Q: The target is the flagellar export chaperone FliS from Methylococcales: MIRPRHTLEPYSQREKDFQTQPLPSNELVKMLFDTALESLLILPVLVERQDQVNKVREINRVMCIIYDLRELIDFERGGEFALSLSKLYSGMNQNLLEASKPNSKNQLANIQHVANILQQIKNTWDKAPDISVKNQWLH

The starting minibinder is: MSIFARAFGLPEGETEEEAMRRMAESFEEAIREEERALESSDEEERERREELIQALKDALEALQALIQQL

Predicted structure:
């Protein structure tokens, strides 16, 4: 789904239905990263098999997740970092859009660029030390 | 709660500074991997990859500036 509010339909019904609490939990954001990475793992096989229908389906899924991640950015508190991160996410979606075209040159490389970046961001989770019980109690 | 922990799904209990430093490490690793892959890229692939690498570097630079303010 590629639909910021200013472009149009179909707009995510989920966001309208959940207007009361737009800030997600840490678990929801982790699930978004994991779901996007699962789709990116499948895509090289779909490219090799020339399965254009499922390729576009999986690419659209990742692009929608990246749009959701962009909407979570706190521009007021994030300053220049938030702007740079938004630009990064947009560039990733441009690579996915290019890969979605039938028989596009370098579609596998474009997919792998996005997968690498998302995997490295997710690796902060995998390399996070277990938060000590003392730190958890200080909150 | 840290806005970086929420925005990136990092574990609770981490300070904003800790989250920023871990994210900076992730961007540094992403940059290294993308630069390594440039060696095998054709001209069109190289241009797209360089654009993403620059976006990663811009984000890392902005993040490091935030860390220095702490």
């Amino acid at each position: 789904m590629i639909r910021p509010r200013h472009t149009l339909e179909p707009y995510s019904q989920r966001e309208k239905d959940f207007q009361t609490q737009p800030l997600p939990s840490n678990e929801l954001v982790k699930m978004l990263f994991d779901t996007a990475l699962e789709s990116l793992l499948i895509l090289p096989v779909l490219v090799e098999r020339q399965d254009q229908v499922n390729k576009v389906r999986e690419i659209n899924r990742v692009m929608c997740i990246i749009y959701d991640l962009r909407e979570l950015i706190d521009f007021e508190r994030g300053g220049e970092f938030a702007l740079s991160l938004s630009k990064l996410y947009s560039g990733m979606n441009q690579n996915l859009l290019e890969a979605s075209k039938p028989n596009s040159k370098n579609q596998l490389a474009n997919i792998q660029h996005v997968a690498n970046i998302l995997q490295q961001i997710k690796n902060t989770w995998d390399k996070a030390p277990d938060i000590s019980v003392k730190n958890q109690w200080l909150h | 709660m840290s806005i970086f922990a929420r925005a990136f799904g990092l574990p609770e209990g981490e300070t904003e500074e800790e989250a920023m430093r871990r994210m900076a490490e992730s961007f540094e690793e992403a940059i290294r991997e993308e630069e390594r892959a440039l060696e095998s890229s054709d001209e069109e692939e190289r241009e797209r990859r360089e654009e993403l690498i620059q976006a990663l570097k811009d984000a890392l630079e902005a993040l490091q500036a935030l860390i220095q303010q702490l």

A: All structures and binding effects here are computed predictions, not measurements.

Q: The first candidate combines L10->Q, A19->M and A55->Q. In the binder's loop, L10 touches target T124 and makes a backbone hydrogen bond to target N26. A19 in helix 2 has no steady contact, and A55 in helix 3 rests on target L88. Do these mutations damage the interface?

A: No, they likely benefit binding, and this becomes the reference. Q10 keeps the backbone bond, M19 takes over the contact with target T124, and Q55 reaches target K87 as well as L88. The longer side chains may cover more surface, but no single mutation can take the credit.

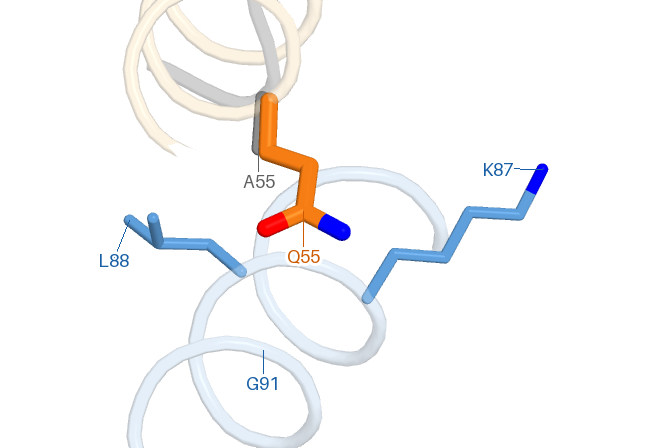
A55->Q is shown with the old side chain gray, the new one orange, and target K87, L88 and G91 blue. In every panel, a dashed line is a polar contact in that particular model; the text goes by what most predictions agree on, which may be fewer bonds.

Q: Binder E34 in helix 2 hydrogen-bonds to target H113 and N116. What is the predicted effect of E34->F?

A: Negative, and strongly so. The ring lies against target H113, N116 and I117, but that packing apparently cannot replace the hydrogen bonds.

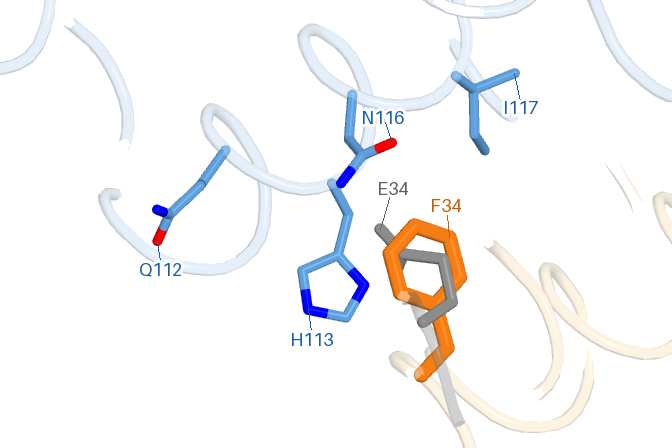
E34->F is shown with target Q112, H113, N116 and I117.

Q: Is E34->R, which gives those same target partners a positive side chain, an improvement?

A: No, a large predicted regression. Arginine bonds to target H113 but not N116, and some packing elsewhere disappears. Glutamate's carboxylate may be better suited to bridging the pair.

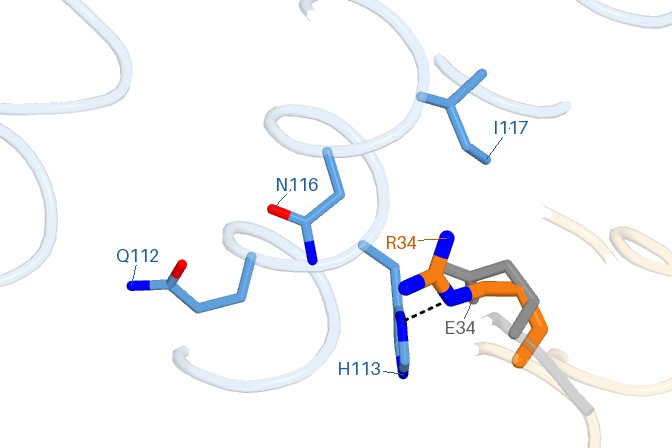
E34->R is shown beside target Q112, H113, N116 and I117.

Q: Binder R6 in helix 1 forms a salt bridge with target D74, S26 in helix 2 bonds to the backbone of target Q120, and L66 in helix 3 touches target F81. Would you expect R6->L, S26->Y and L66->A together to help?

A: No, they should greatly hinder engagement. The binder shifts, L6 only grazes target D74, Y26 lies against target N123 and T124, and A66 has no stable partner. Lost polar bonds and lost packing could both contribute.

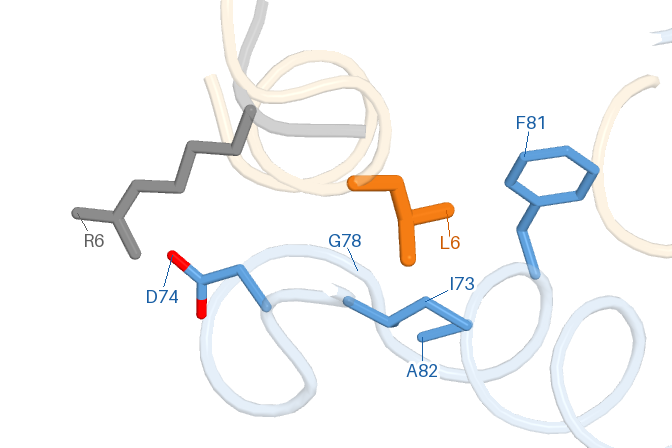
R6->L is shown with target I73, D74, G78, F81 and A82, the old binder overlaid on the new pose.

Q: Binder A30 in helix 2 sits against target Q120. Does A30->T damage the interface?

A: Yes, binding likely suffers badly. Threonine keeps that contact, but binder F27 loses target F81 and binder E29 loses target Q120. A side chain that branches next to the backbone may disturb how the helix sits.

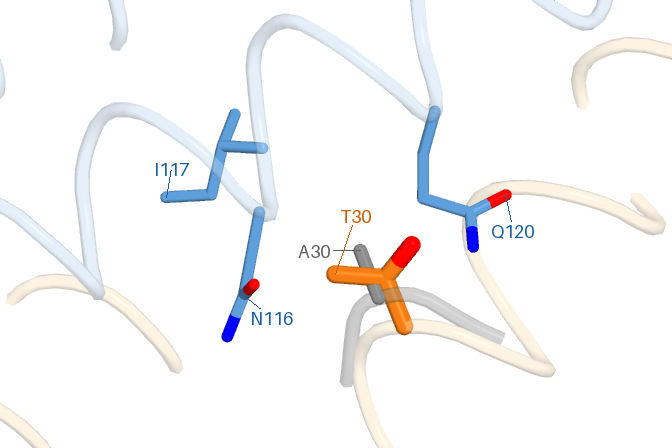
A30->T is shown with target N116, I117 and Q120.

Q: Binder F27 in helix 2 contacts target F81 and L88. What is the effect of F27->W?

A: Negative, in the prediction. The binder adopts a different pose, with W27 hydrogen-bonding to target N60 and touching target M63 and C64. The larger ring may not fit the original site.

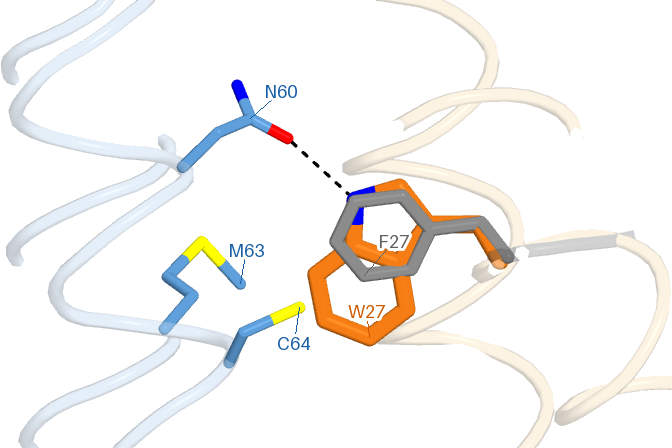
F27->W is shown with target N60, M63 and C64, the old binder overlaid on the new pose.

Q: Back at the alanine facing target Q120, does A30->I improve binding?

A: No, it is a predicted regression, though milder than with threonine. Binder F27 and E29 lose the same contacts, while I30 also reaches target I117. That hydrophobic contact may partly offset the cost of branching.

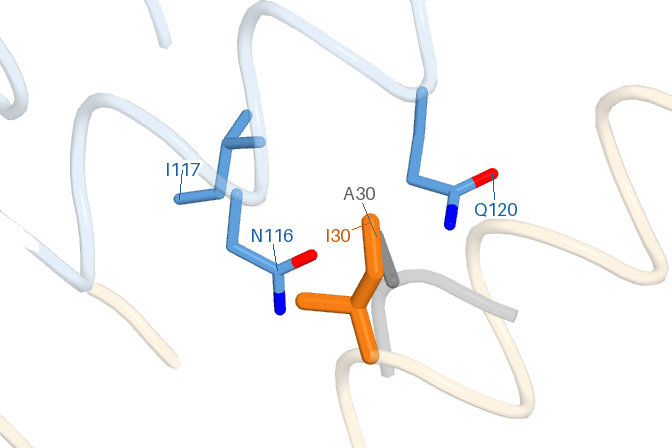
A30->I is shown beside target N116, I117 and Q120.

Q: Binder E12 lies in the loop, without a steady target partner. Would you expect E12->D to help?

A: No, predicted engagement is about the same, so the reference keeps E12. Aspartate finds no partner either, and it preserves the charge, which probably explains the indifference.

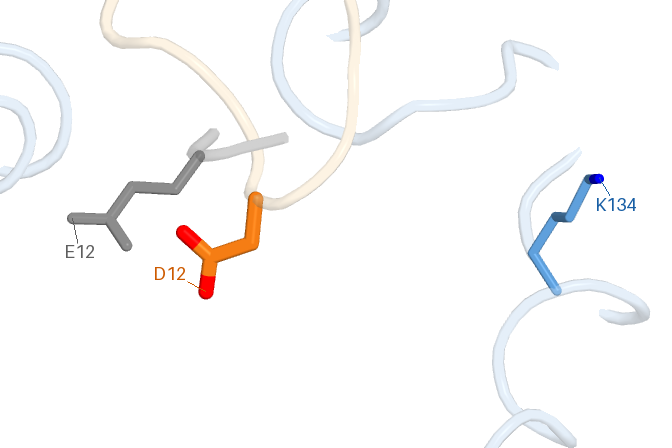
E12->D is shown with target K134.

Q: Binder Q55 lies against target K87 and L88. Does Q55->T harm the interface?

A: Yes, binding likely suffers. Threonine touches the same residues, so its contacts do not explain the drop. Its shorter reach or weaker preference for helices might.

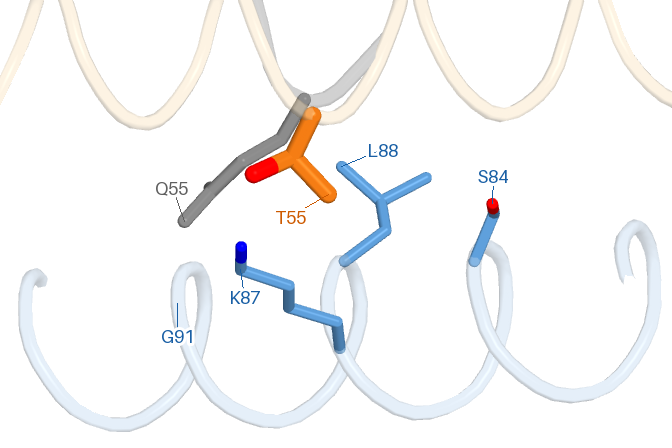
Q55->T is shown with target S84, K87, L88 and G91.

Q: Binder A59 in helix 3 touches target F81 and S84. What is the expected effect of A59->L?

A: Positive. This candidate becomes the reference. Leucine keeps both contacts and extends to target L85, plausibly filling hydrophobic space that alanine leaves open. Binder R6 and R22 also gain hydrogen bonds to the target backbone at L72 and N123, respectively.

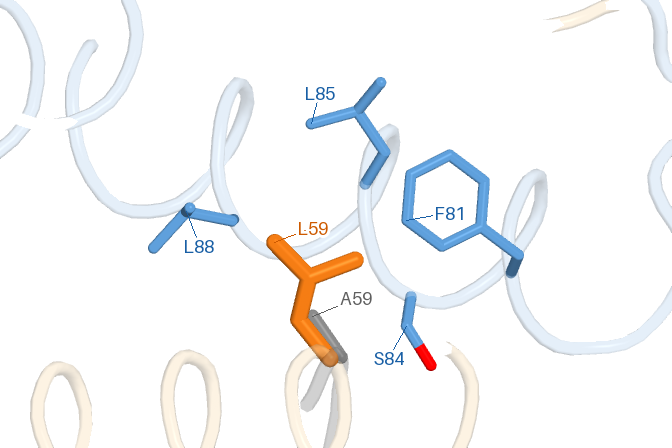
A59->L is shown with target F81, S84, L85 and L88.

Q: Binder L52 in helix 3 nestles among target G91, M92, H113 and I117. Does L52->F represent an improvement?

A: No, a large predicted regression. Phenylalanine retains only target H113 and I117, and binder L56 loses its own contact with that isoleucine. The rigid ring probably fits poorly between these target helices.

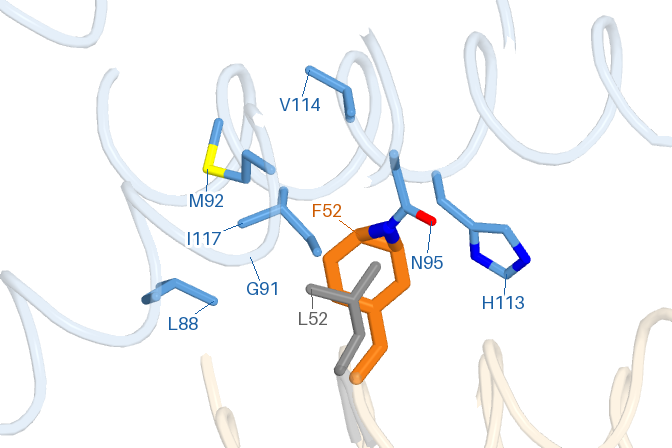
L52->F is shown with target L88, G91, M92, N95, H113, V114 and I117.

Q: Binder G9 in the loop skims target N26 and V29, R22 in helix 2 bonds to the target backbone at N123 and T124, and L59 contacts target F81, S84 and L85. Would you expect G9->S, R22->Q and L59->I together to help?

A: No, they should hinder engagement severely. The pose shifts, S9 has no lasting contact, and Q22 merely brushes target P129, although I59 adds target L88. Losing the arginine's hydrogen bonds may matter, but the mutations cannot be judged separately.

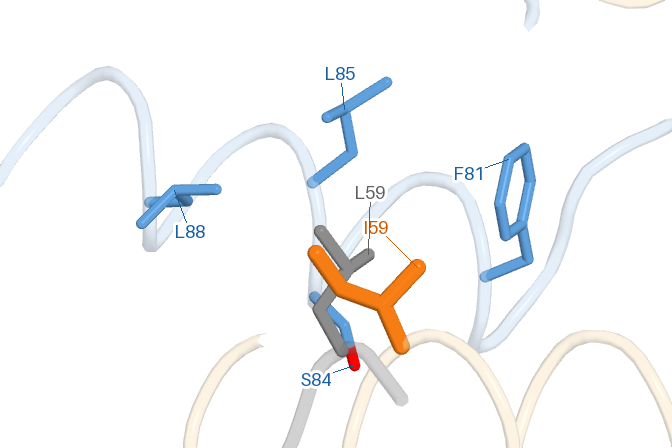
L59->I is shown beside target F81, S84, L85 and L88.

Q: Binder G13 in the loop grazes target K127, E33 in helix 2 lightly contacts target N116 and Q120, and L66 rests on target F81. Does combining G13->F, E33->Q and L66->A damage the interface?

A: Yes, binding likely suffers greatly. The binder cannot be placed reliably, so there are no contacts to explain why. L66->A recurs from another poor candidate, but neither isolates it.

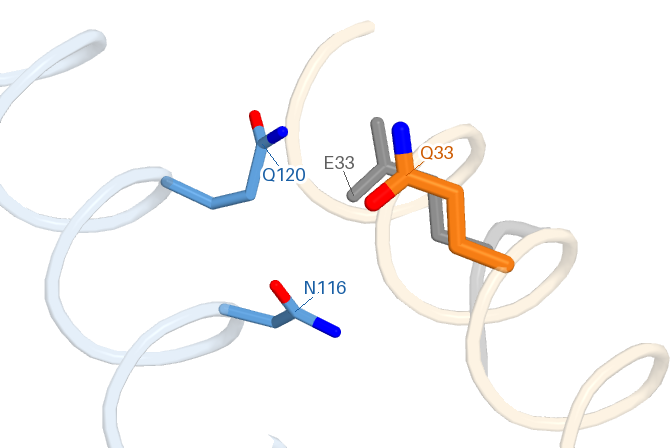
E33->Q is shown with target N116 and Q120.

Q: Binder I3 in helix 1 meets a target loop at D74, R77 and G78. What is the effect of I3->V?

A: Positive, by prediction, and it becomes the reference. Valine keeps the same partners. Binder F8 and Q10 gain backbone hydrogen bonds to target N26 and P24, and binder M19 reaches target W125, while some other contacts drop out. The smaller side chain may let this end of the binder settle more comfortably.

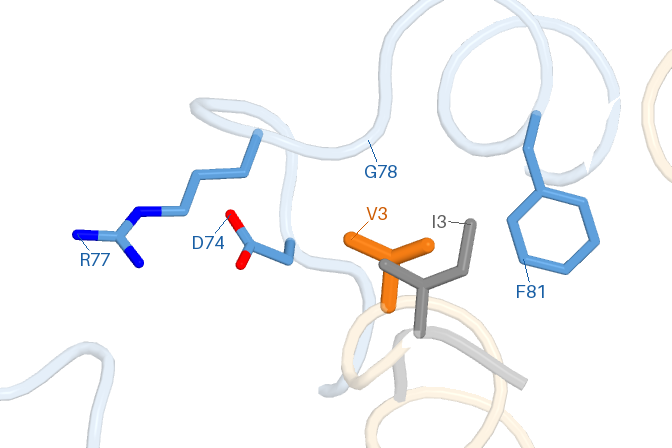
I3->V is shown with target D74, R77, G78 and F81.

Q: Binder E34 still bonds to target H113 and N116. Is E34->A an improvement?

A: No, a large predicted regression, with no trustworthy bound arrangement. Alanine's side chain cannot form either bond. Together with the phenylalanine and arginine results, this suggests that glutamate anchors helix 2.

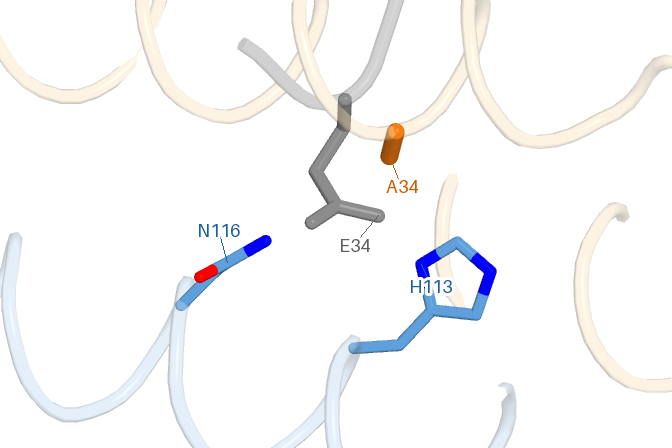
E34->A is shown with target H113 and N116.

Q: Binder A7 in helix 1 is just within reach of target V29, L72, F81 and L85. Would you expect A7->L to help?

A: No, it should strongly hinder engagement. Leucine presses against target I73, F81 and L85, but binder F8 loses its backbone bond to target N26. The extra bulk may wedge helix 1 out of position.

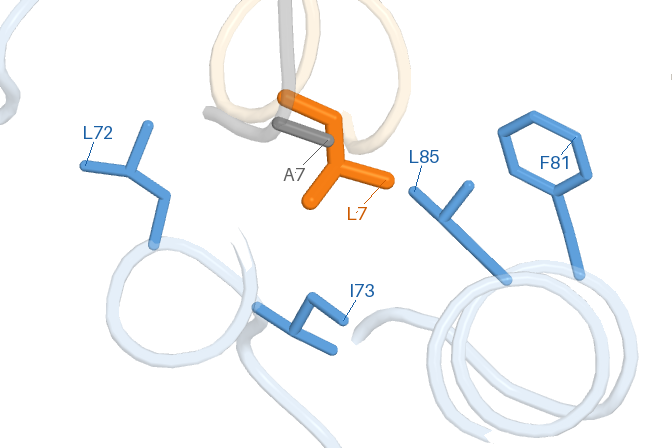
A7->L is shown with target L72, I73, F81 and L85.

Q: Binder L56 in helix 3 spans target L88 and I117. Does L56->M damage the interface?

A: Yes, binding likely suffers. Methionine keeps only target I117, and contacts around binder helix 1 rearrange. Leucine's forked tip may bridge the target helices better than a flexible, unbranched chain.

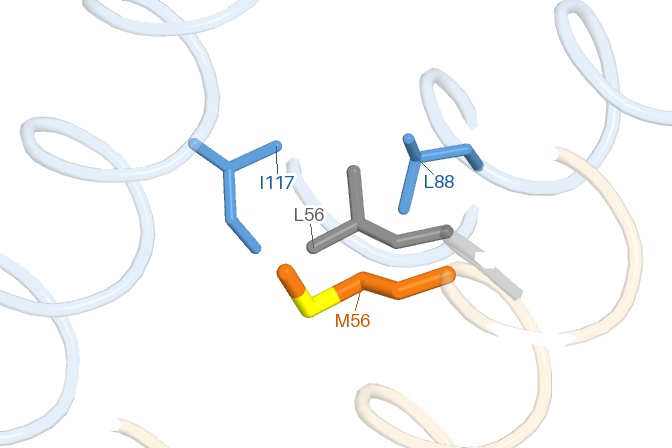
L56->M is shown with target L88 and I117.

Q: Which design is best overall?

A: It carries I3->V, L10->Q, A19->M, A55->Q and A59->L. Its interface is modelled with confidence, and it is predicted to bind far better than the start. Its sequence is: MSVFARAFGQPEGETEEEMMRRMAESFEEAIREEERALESSDEEERERREELIQQLKDLLEALQALIQQL

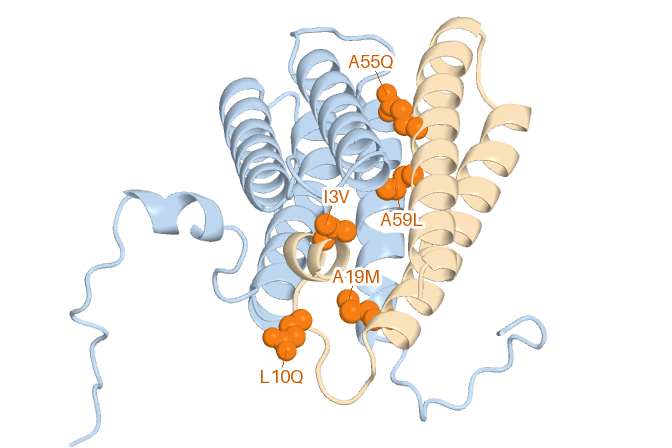
The final complex has the target in pale blue, the binder in pale orange, and side chains that differ from the start as orange spheres.

Q: What does this target want from a binder?

A: The predictions favor closely fitted hydrophobic side chains over target F81, L85, L88, I117 and I121. That means leucines at binder positions 52, 56 and 59 and phenylalanine at 27, with binder F8 and M23 also covering this surface. Size depends on the site: leucine is preferred over alanine at 59, whereas alanine is favored at 7 and 30, and valine over isoleucine at 3.

Among polar contacts, the predictions most clearly favor binder E34 bonding to target H113 and N116. Glutamine is preferred to threonine at binder position 55. Binder Q10 and M19 have support only from combined mutations, as does keeping R6, R22, S26 and L66.

The predictions argue against replacing binder E34, enlarging 7, 27 or 52, putting threonine or isoleucine at 30, or exchanging L56 for methionine.